# Fitting a minibinder to a phage tail assembly protein

How does a small helical protein grip a surface that is partly greasy and partly acidic? Our target, a phage tail assembly protein from Actinomycetes, sets leucines, methionines and alanines beside aspartates and glutamates. A binder must cover the nonpolar patches without leaving nearby polar groups stripped of water and short of partners.

The target sequence: MPEKTPQDRKAKDGGHRFTVGGKTYTLPAISEDAAAQIPGGYMYDAAMKPDDDMAQLRLAFATLEAAKPSPAALTALKSLPAPQMLEVIGAWMGESSGSSD

The starting binder, a 70-residue design with three helices: SREEAIRRAKRLIREAKRQGSPMSELRAYVNAFLEHAAAVRRETGGKASPKEVNRRALRLFRRVIREVRQ

The two are predicted to dock like this:
Amino acid sequence: MPEKTPQDRKAKDGGHRFTVGGKTYTLPAISEDAAAQIPGGYMYDAAMKPDDDMAQLRLAFATLEAAKPSPAALTALKSLPAPQMLEVIGAWMGESSGSSD
Amino acid sequence: SREEAIRRAKRLIREAKRQGSPMSELRAYVNAFLEHAAAVRRETGGKASPKEVNRRALRLFRRVIREVRQ
């Protein structure tokens, strides 16, 4: 049973919608060509430190930035309390990295 | 092997979802992607470029996500 907000899950060709302060933003899906641009240093650090939350977050944000979200979407995401911000990023990784719903 | 990386990634994601914390899920997704990148490097004997490794790892990661979602 879905507890998520149904109308916020619709994205055009992928990506992930989220809501902050009554406004809806979209985190675009990452393409294979964009994933190719993820900095190797971030990947190396995260691989060498699998339990280091900061290394993991740096790679997650680098991956998100490779997808080129709008500045407004990034600002809105960063304005969320940390648990909600992490939830949005995780949902984006789990939804937009696969096929659209 | 590639199939072992897929099985391990599914286990990581399922276990993190059971824990229910946002950071646990994010960590599992990142580690699953890194497991696939490592598997691609092993399969190609280290000869695939970093960009090609990332492309292939993303394809494997997407397969895992689809299969975990059923």
């Amino acid at each position: 049973m879905p507890e998520k907000t149904p109308q916020d899950r619709k994205a055009k060709d992928g990506g992930h919608r989220f809501t902050v302060g009554g406004k809806t933003y979209t985190l675009p899906a990452i393409s294979e060509d964009a994933a190719a641009q993820i900095p190797g240093g971030y990947m190396y650090d995260a691989a060498m430190k699998p339990d280091d939350d900061m290394a993991q977050l740096r790679l997650a944000f680098a991956t998100l930035e490779a997808a080129k979200p709008s500045p407004a979407a990034l600002t809105a995401l960063k304005s969320l309390p940390a648990p909600q911000m992490l939830e949005v990023i995780g949902a984006w990784m789990g939804e937009s990295s696969g096929s659209s719903d | 092997s590639r199939e072992e990386a897929i099985r391990r990634a599914k286990r990581l994601i399922r276990e993190a979802k059971r824990q229910g914390s946002p950071m646990s899920e994010l960590r599992a997704y990142v580690n699953a992607f890194l497991e696939h990148a490592a598997a691609v490097r092993r399969e190609t004997g280290g000869k695939a470029s970093p960009k090609e490794v990332n492309r292939r790892a993303l394809r494997l990661f997407r397969r895992v996500i689809r299969e975990v979602r059923q």

Every structure and binding outcome here comes from computer prediction, and none from an experiment. We compare each mutant with the baseline, the best design up to that point.

## P22V

Binder P22, at the start of helix 2, rests against the target's L86 and E87. Should we expect P22V to boost binding?

No, the prediction is a decline, and the baseline stays. The mutant has no reliable docked position, so we cannot read its contacts. Perhaps proline's compact ring suits both the helix's first turn and this surface better than branched valine does.

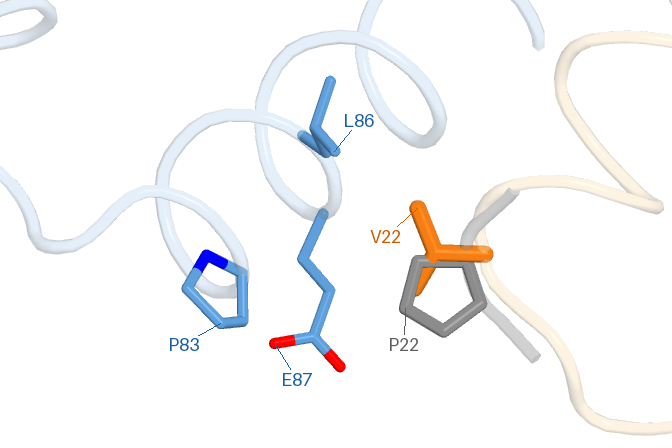
P22V beside target P83, L86 and E87, with the old side chain gray, the new one orange and target residues blue, as in all the close-ups. Only one of the repeated predictions is pictured each time, with dashes for its possible hydrogen bonds; some don't hold up in repeat predictions, and the text doesn't count them.

## N54D + R66W

In helix 3, binder N54 hydrogen-bonds to the backbone of target A35 and touches M43, while R66 has no steady partner. Is N54D + R66W a gain-of-affinity pair?

No, predicted affinity falls sharply, and we drop both changes. The model cannot settle on a binding arrangement. Aspartate lacks asparagine's hydrogen-bond donor, which could cost the backbone link, though the tryptophan may share the blame.

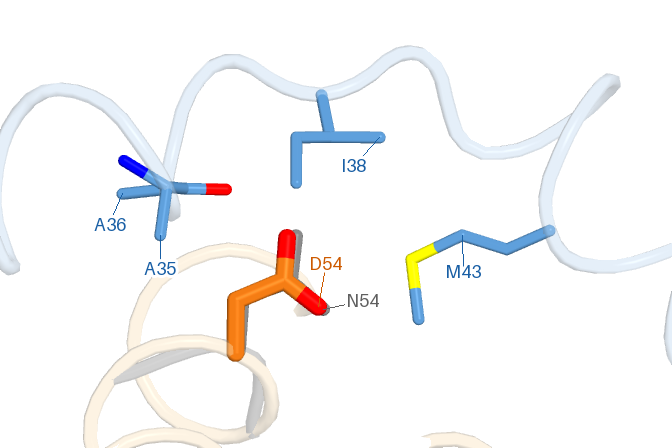
N54D near target A35, A36, I38 and M43, with the mutant laid onto the earlier design's pose.

## M23W

Binder M23, in helix 2, lies against target D53, L57 and L86. Suppose I claim that M23W makes a better binder than the baseline. Do you agree?

You should disagree: it is predicted to bind worse, so methionine stays. The mutant's placement is uncertain. A flexible methionine can mold itself to the leucines, whereas a broad, rigid indole may not fit.

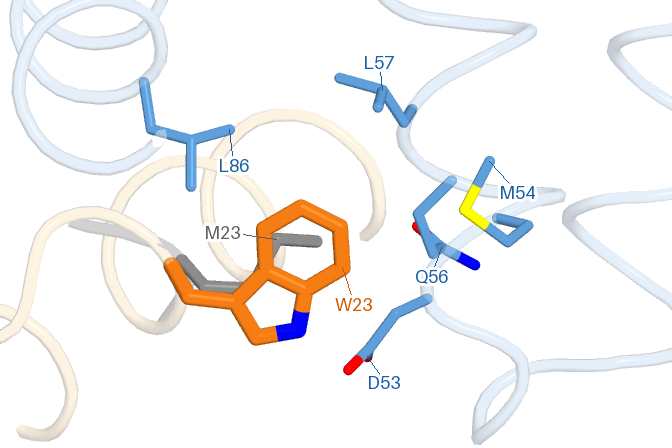
M23W among target D53, M54, Q56, L57 and L86.

## Y29T + R69Y

Binder Y29, in helix 2, covers target G90, M93 and G94. R69, at the end of helix 3, only grazes G94, E95, S99 and D101. If we swap in Y29T + R69Y, does the binder hold on any differently?

Yes, it loses much of its predicted hold, and neither change is kept. No dependable complex emerges. Glycines leave room for a ring to lie close to the target's backbone, and threonine is probably too small to cover that patch, but this pair cannot separate the two changes.

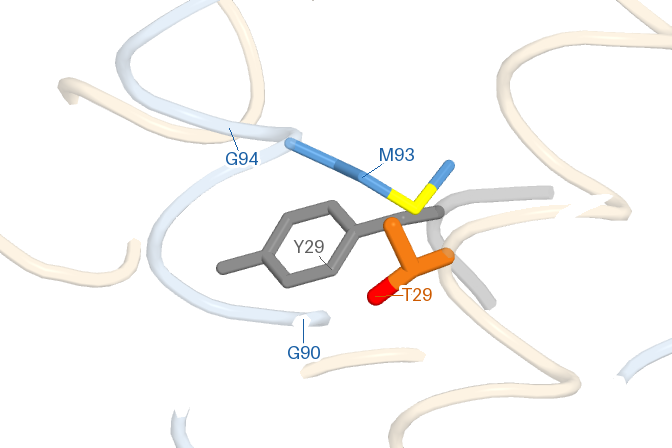
Y29T opposite target G90, M93 and G94.

## Y29I

Now binder Y29 changes alone, over the same G90, M93 and G94 of the target. Should we expect Y29I to strengthen binding?

No, expect weaker binding in the model, and tyrosine remains. Again the docking is unresolved. Isoleucine is amply hydrophobic, so the likely loss is the ring's reach and flat shape, which threonine also lacks.

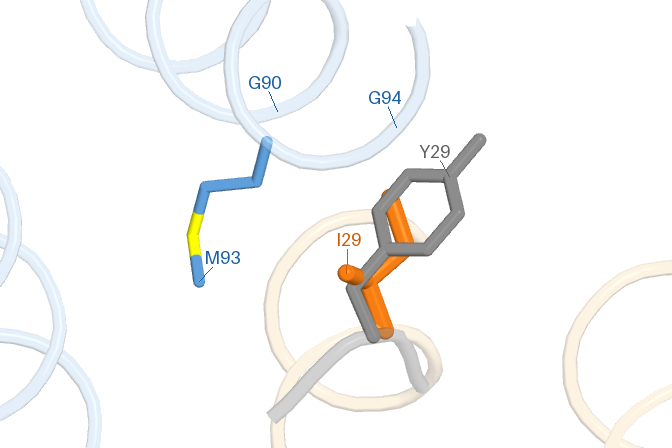
Y29I opposite target G90, M93 and G94.

## K51E

Binder K51, near the start of helix 3, leans on target A36. Does the charge reversal K51E gain affinity?

Yes, predicted affinity improves, and this mutant becomes the baseline. E51 leans on A36 just as lysine did, so the contacts do not explain the gain. One possibility lies within the binder, since a negative charge tends to stabilize a helix's amino-terminal end.

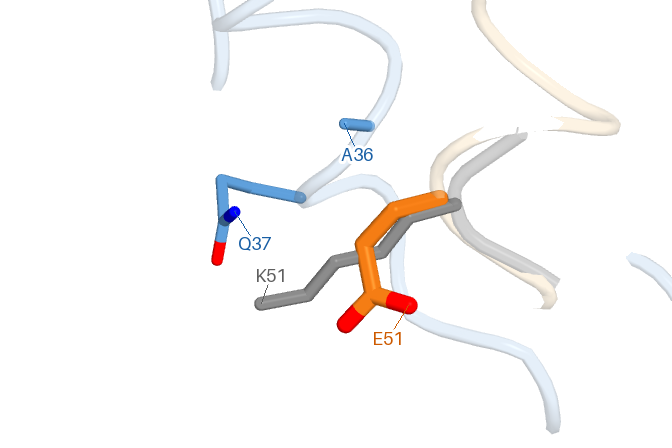
K51E next to target A36 and Q37.

## A37V + F61Y

Binder A37, in helix 2, scarcely reaches target M43, and F61, in helix 3, only brushes M93. The claim is that A37V + F61Y outbinds the baseline. Agree or disagree?

Agree: it is modelled to bind better, and both changes go forward. V37 packs against M43, and Y61 hydrogen-bonds to the backbone of M93. Elsewhere, binder M23 and L26 pick up contact with target L57 and binder N31 bonds to the backbone of target P50, while binder F33 leaves M43. Both additions plausibly bridge small gaps, but neither can take the credit alone.

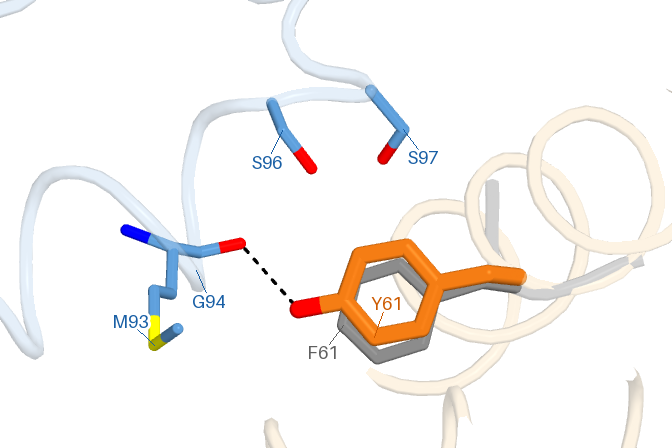
F61Y near target M93, G94, S96 and S97.

## R27K

Binder R27, in helix 2, forms a salt bridge with target D53 and lies along Q56. With R27K swapped in, does the grip change?

Yes, the computed grip tightens, giving us a new baseline. K27 keeps both the salt bridge and the Q56 contact. The slimmer lysine may fit more easily, though the contacts offer no clear explanation.

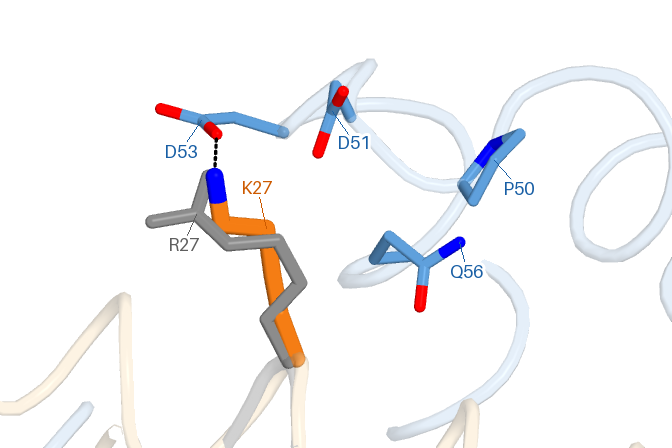
R27K with target P50, D51, D53 and Q56.

## A16R

Binder A16 sits in helix 1 and makes no lasting contact with the target. Should we expect a boost from A16R?

No, predicted binding declines, and we keep alanine. Yet R16 does form a salt bridge with target D51. The cost of desolvating the charges and ordering a long side chain may outweigh that attraction, so a new contact need not be a net gain.

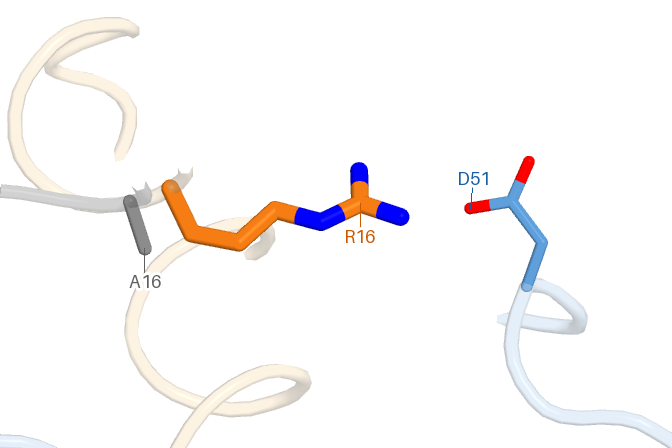
A16R and target D51.

## K17F + R69Y

Binder K17, in helix 1, has no regular target partner, and R69 just skims target G94. Is K17F + R69Y an affinity-raising combination?

No, computed affinity drops steeply, and the baseline stands. The binder finds no convincing placement. Trading charges for aromatic rings may leave greasy surface exposed with little to pack against. R69Y has now appeared in two heavy losses, but never by itself.

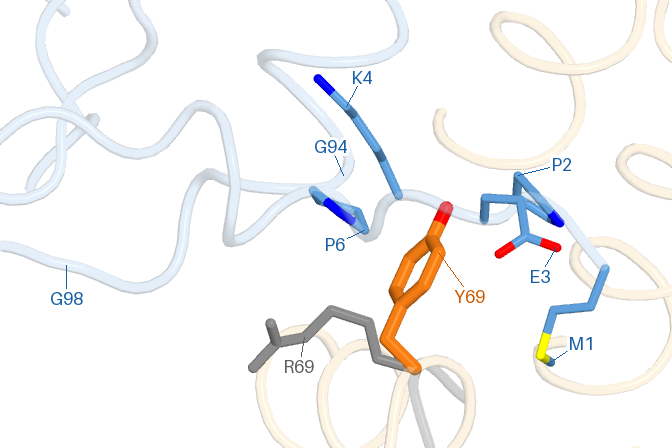
R69Y with target M1, P2, E3, K4, P6, G94 and G98.

## Y61E + I65D

In helix 3, binder Y61 bonds to the backbone of target M93, and I65 sits against G94. I claim that Y61E + I65D binds better than the baseline. Would you agree?

Disagree; it is predicted to bind far worse and is discarded. We get no trustworthy view of its contacts. Carboxylates cannot ordinarily donate a hydrogen bond as tyrosine does, and they are costly to bury, particularly near target E95. Either change could be responsible.

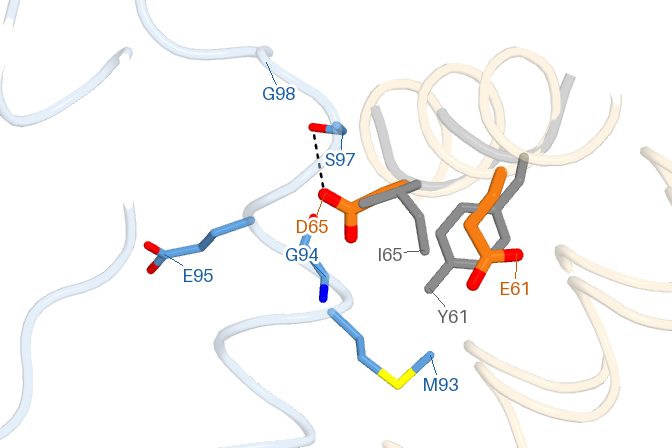
Y61E + I65D near target M93, G94, E95, S97 and G98.

## N31S + R59Y

Binder N31, in helix 2, touches target P50 and bonds to its backbone. R59, in helix 3, packs against target E32 and pairs with its charge. Does swapping in N31S + R59Y alter the binder's hold?

Yes, the modelled hold is far weaker, so both original residues stay. S31 merely grazes Q56, Y59 hardly meets E32, and binder V30 loses its packing on target Q56 and L59. Serine seems too short to reach P50, and tyrosine cannot form a salt bridge, but their separate costs are unknown.

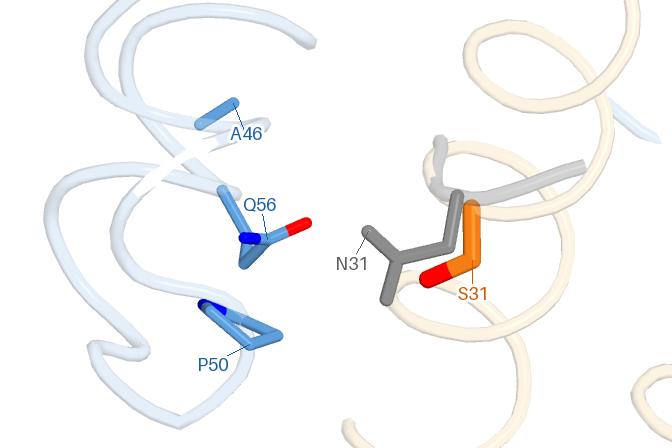
N31S near target A46, P50 and Q56.

## L58K + R62Y

In helix 3, binder L58 nestles among target I30, E32 and A35, while R62 hydrogen-bonds to the backbone of I30. Should we expect L58K + R62Y to improve binding?

No, expect a large predicted decline, and we keep neither. The model is unsure where this mutant sits. Lysine would bring charge into a largely nonpolar contact, and tyrosine may miss arginine's backbone bond; either or both could matter.

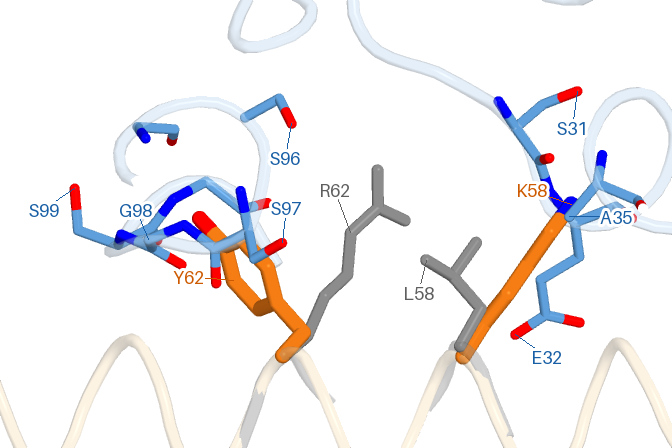
L58K + R62Y near target S31, E32, A35 and E95 through S100, with the mutant laid onto the earlier design's pose.

## P22I + V37I

Binder P22 meets target L86 and E87, and V37 meets M43. Does P22I + V37I bring a gain in affinity?

No, it greatly reduces predicted affinity, leaving the baseline in place. No well-defined complex results. As with P22V, a branched residue replaces proline, which makes position 22 a suspect, although I37 might also crowd M43.

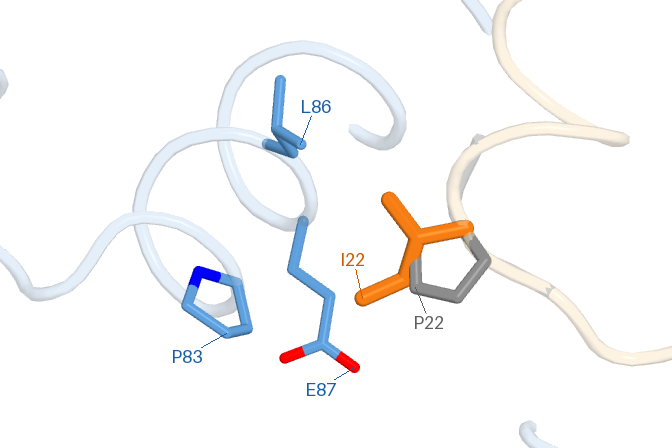
P22I beside target P83, L86 and E87.

## Q70V

Binder Q70, the last residue of the chain, has no consistent target contact. The claim: Q70V is a better binder than the baseline. Agree or disagree?

Disagree; the two are predicted to be about equal, and glutamine stays. V70 finds no partner either, which probably explains the tie. Binder R62 gains a bond to the backbone of target S97, without evident benefit.

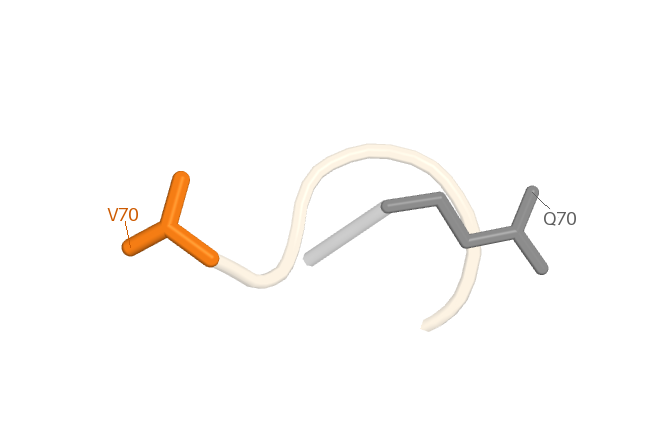
Q70V, with the old binder laid onto the new pose and no target residue close enough to draw.

## K17R

We return to binder K17, which has no stable contact with the target. If we swap in K17R, does the binder hold on differently?

Not really; the predicted hold is much as before, and we keep lysine. R17 only brushes target G94. Preserving the charge at the fringe of the interface apparently alters little.

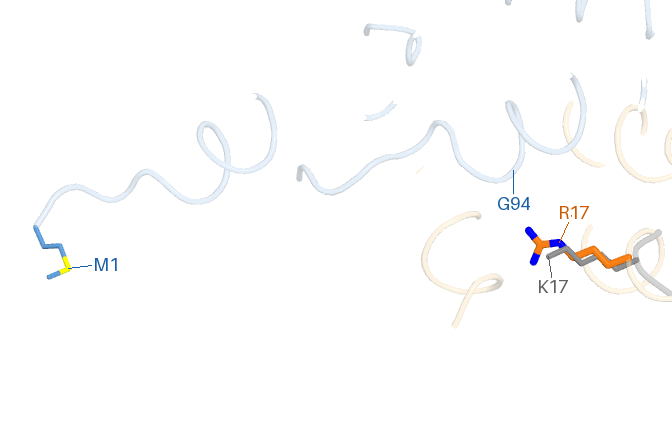
K17R with target M1 and G94.

## R8K + V30N

Binder R8, in helix 1, makes no steady target contact, while V30, in helix 2, packs against target Q56, L59 and M93. Should we expect R8K + V30N to boost binding?

Yes, a boost is predicted, and both changes enter the baseline. K8 still has no partner. N30 gives up M93 but keeps L59 and hydrogen-bonds to both the backbone and side chain of Q56. An amide can evidently find polar partners within this greasy patch, making V30N the likelier contributor, though it is never tested alone.

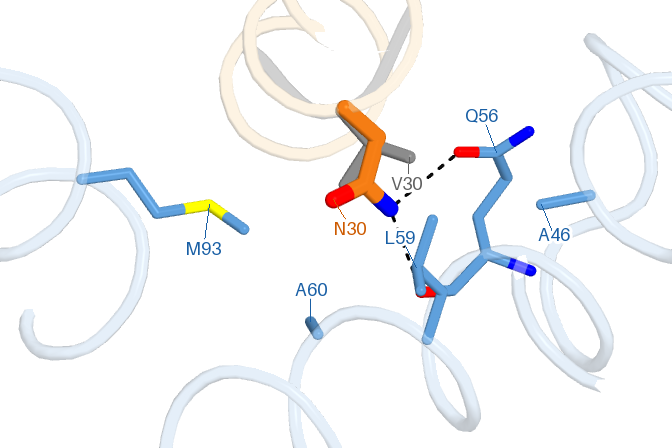
V30N among target A46, Q56, L59, A60 and M93.

## What this target wants from a binder

That last mutant is the best overall. It carries R8K + R27K + V30N + A37V + K51E + F61Y and is predicted to bind far better than the start, with a confidently modelled interface.

Its sequence: SREEAIRKAKRLIREAKRQGSPMSELKAYNNAFLEHVAAVRRETGGKASPEEVNRRALRLYRRVIREVRQ

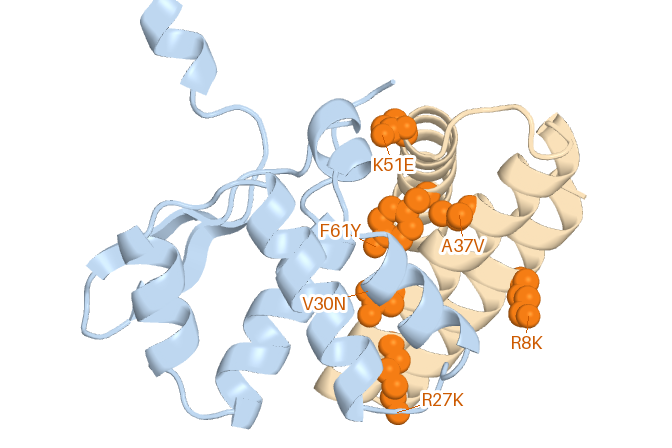
The whole final complex, with the target pale blue, the binder pale orange and side chains that differ from the start as orange spheres.

The predictions favor an interface carried by binder helices 2 and 3. Along helix 2, they prefer proline at 22 against target L86, flexible methionine at 23 by L57, and tyrosine's ring at 29 over G90 and G94. Binder L26, F33, L34, V37, L58 and I65 supply further nonpolar packing, though none has its contribution isolated.

The favored design also places polar groups precisely. Binder N30 and N31 offer amides to target Q56 and the P50 backbone, while N54, Y61 and R62 bond to the backbone at target A35, M93 and I30. Positive side chains at binder 27, 55 and 59 meet target D53, D33 and E32. Lysine is preferred to arginine at 27, and glutamate to lysine at 51.

What should we avoid? The predictions disfavor branched replacements at 22 or 29, tryptophan at 23 and arginine at 16, despite its salt bridge. From paired changes, and so less certainly, they warn against putting charge into the packing at 58, 61 and 65, removing hydrogen-bond donors, or trading peripheral charges for aromatic rings.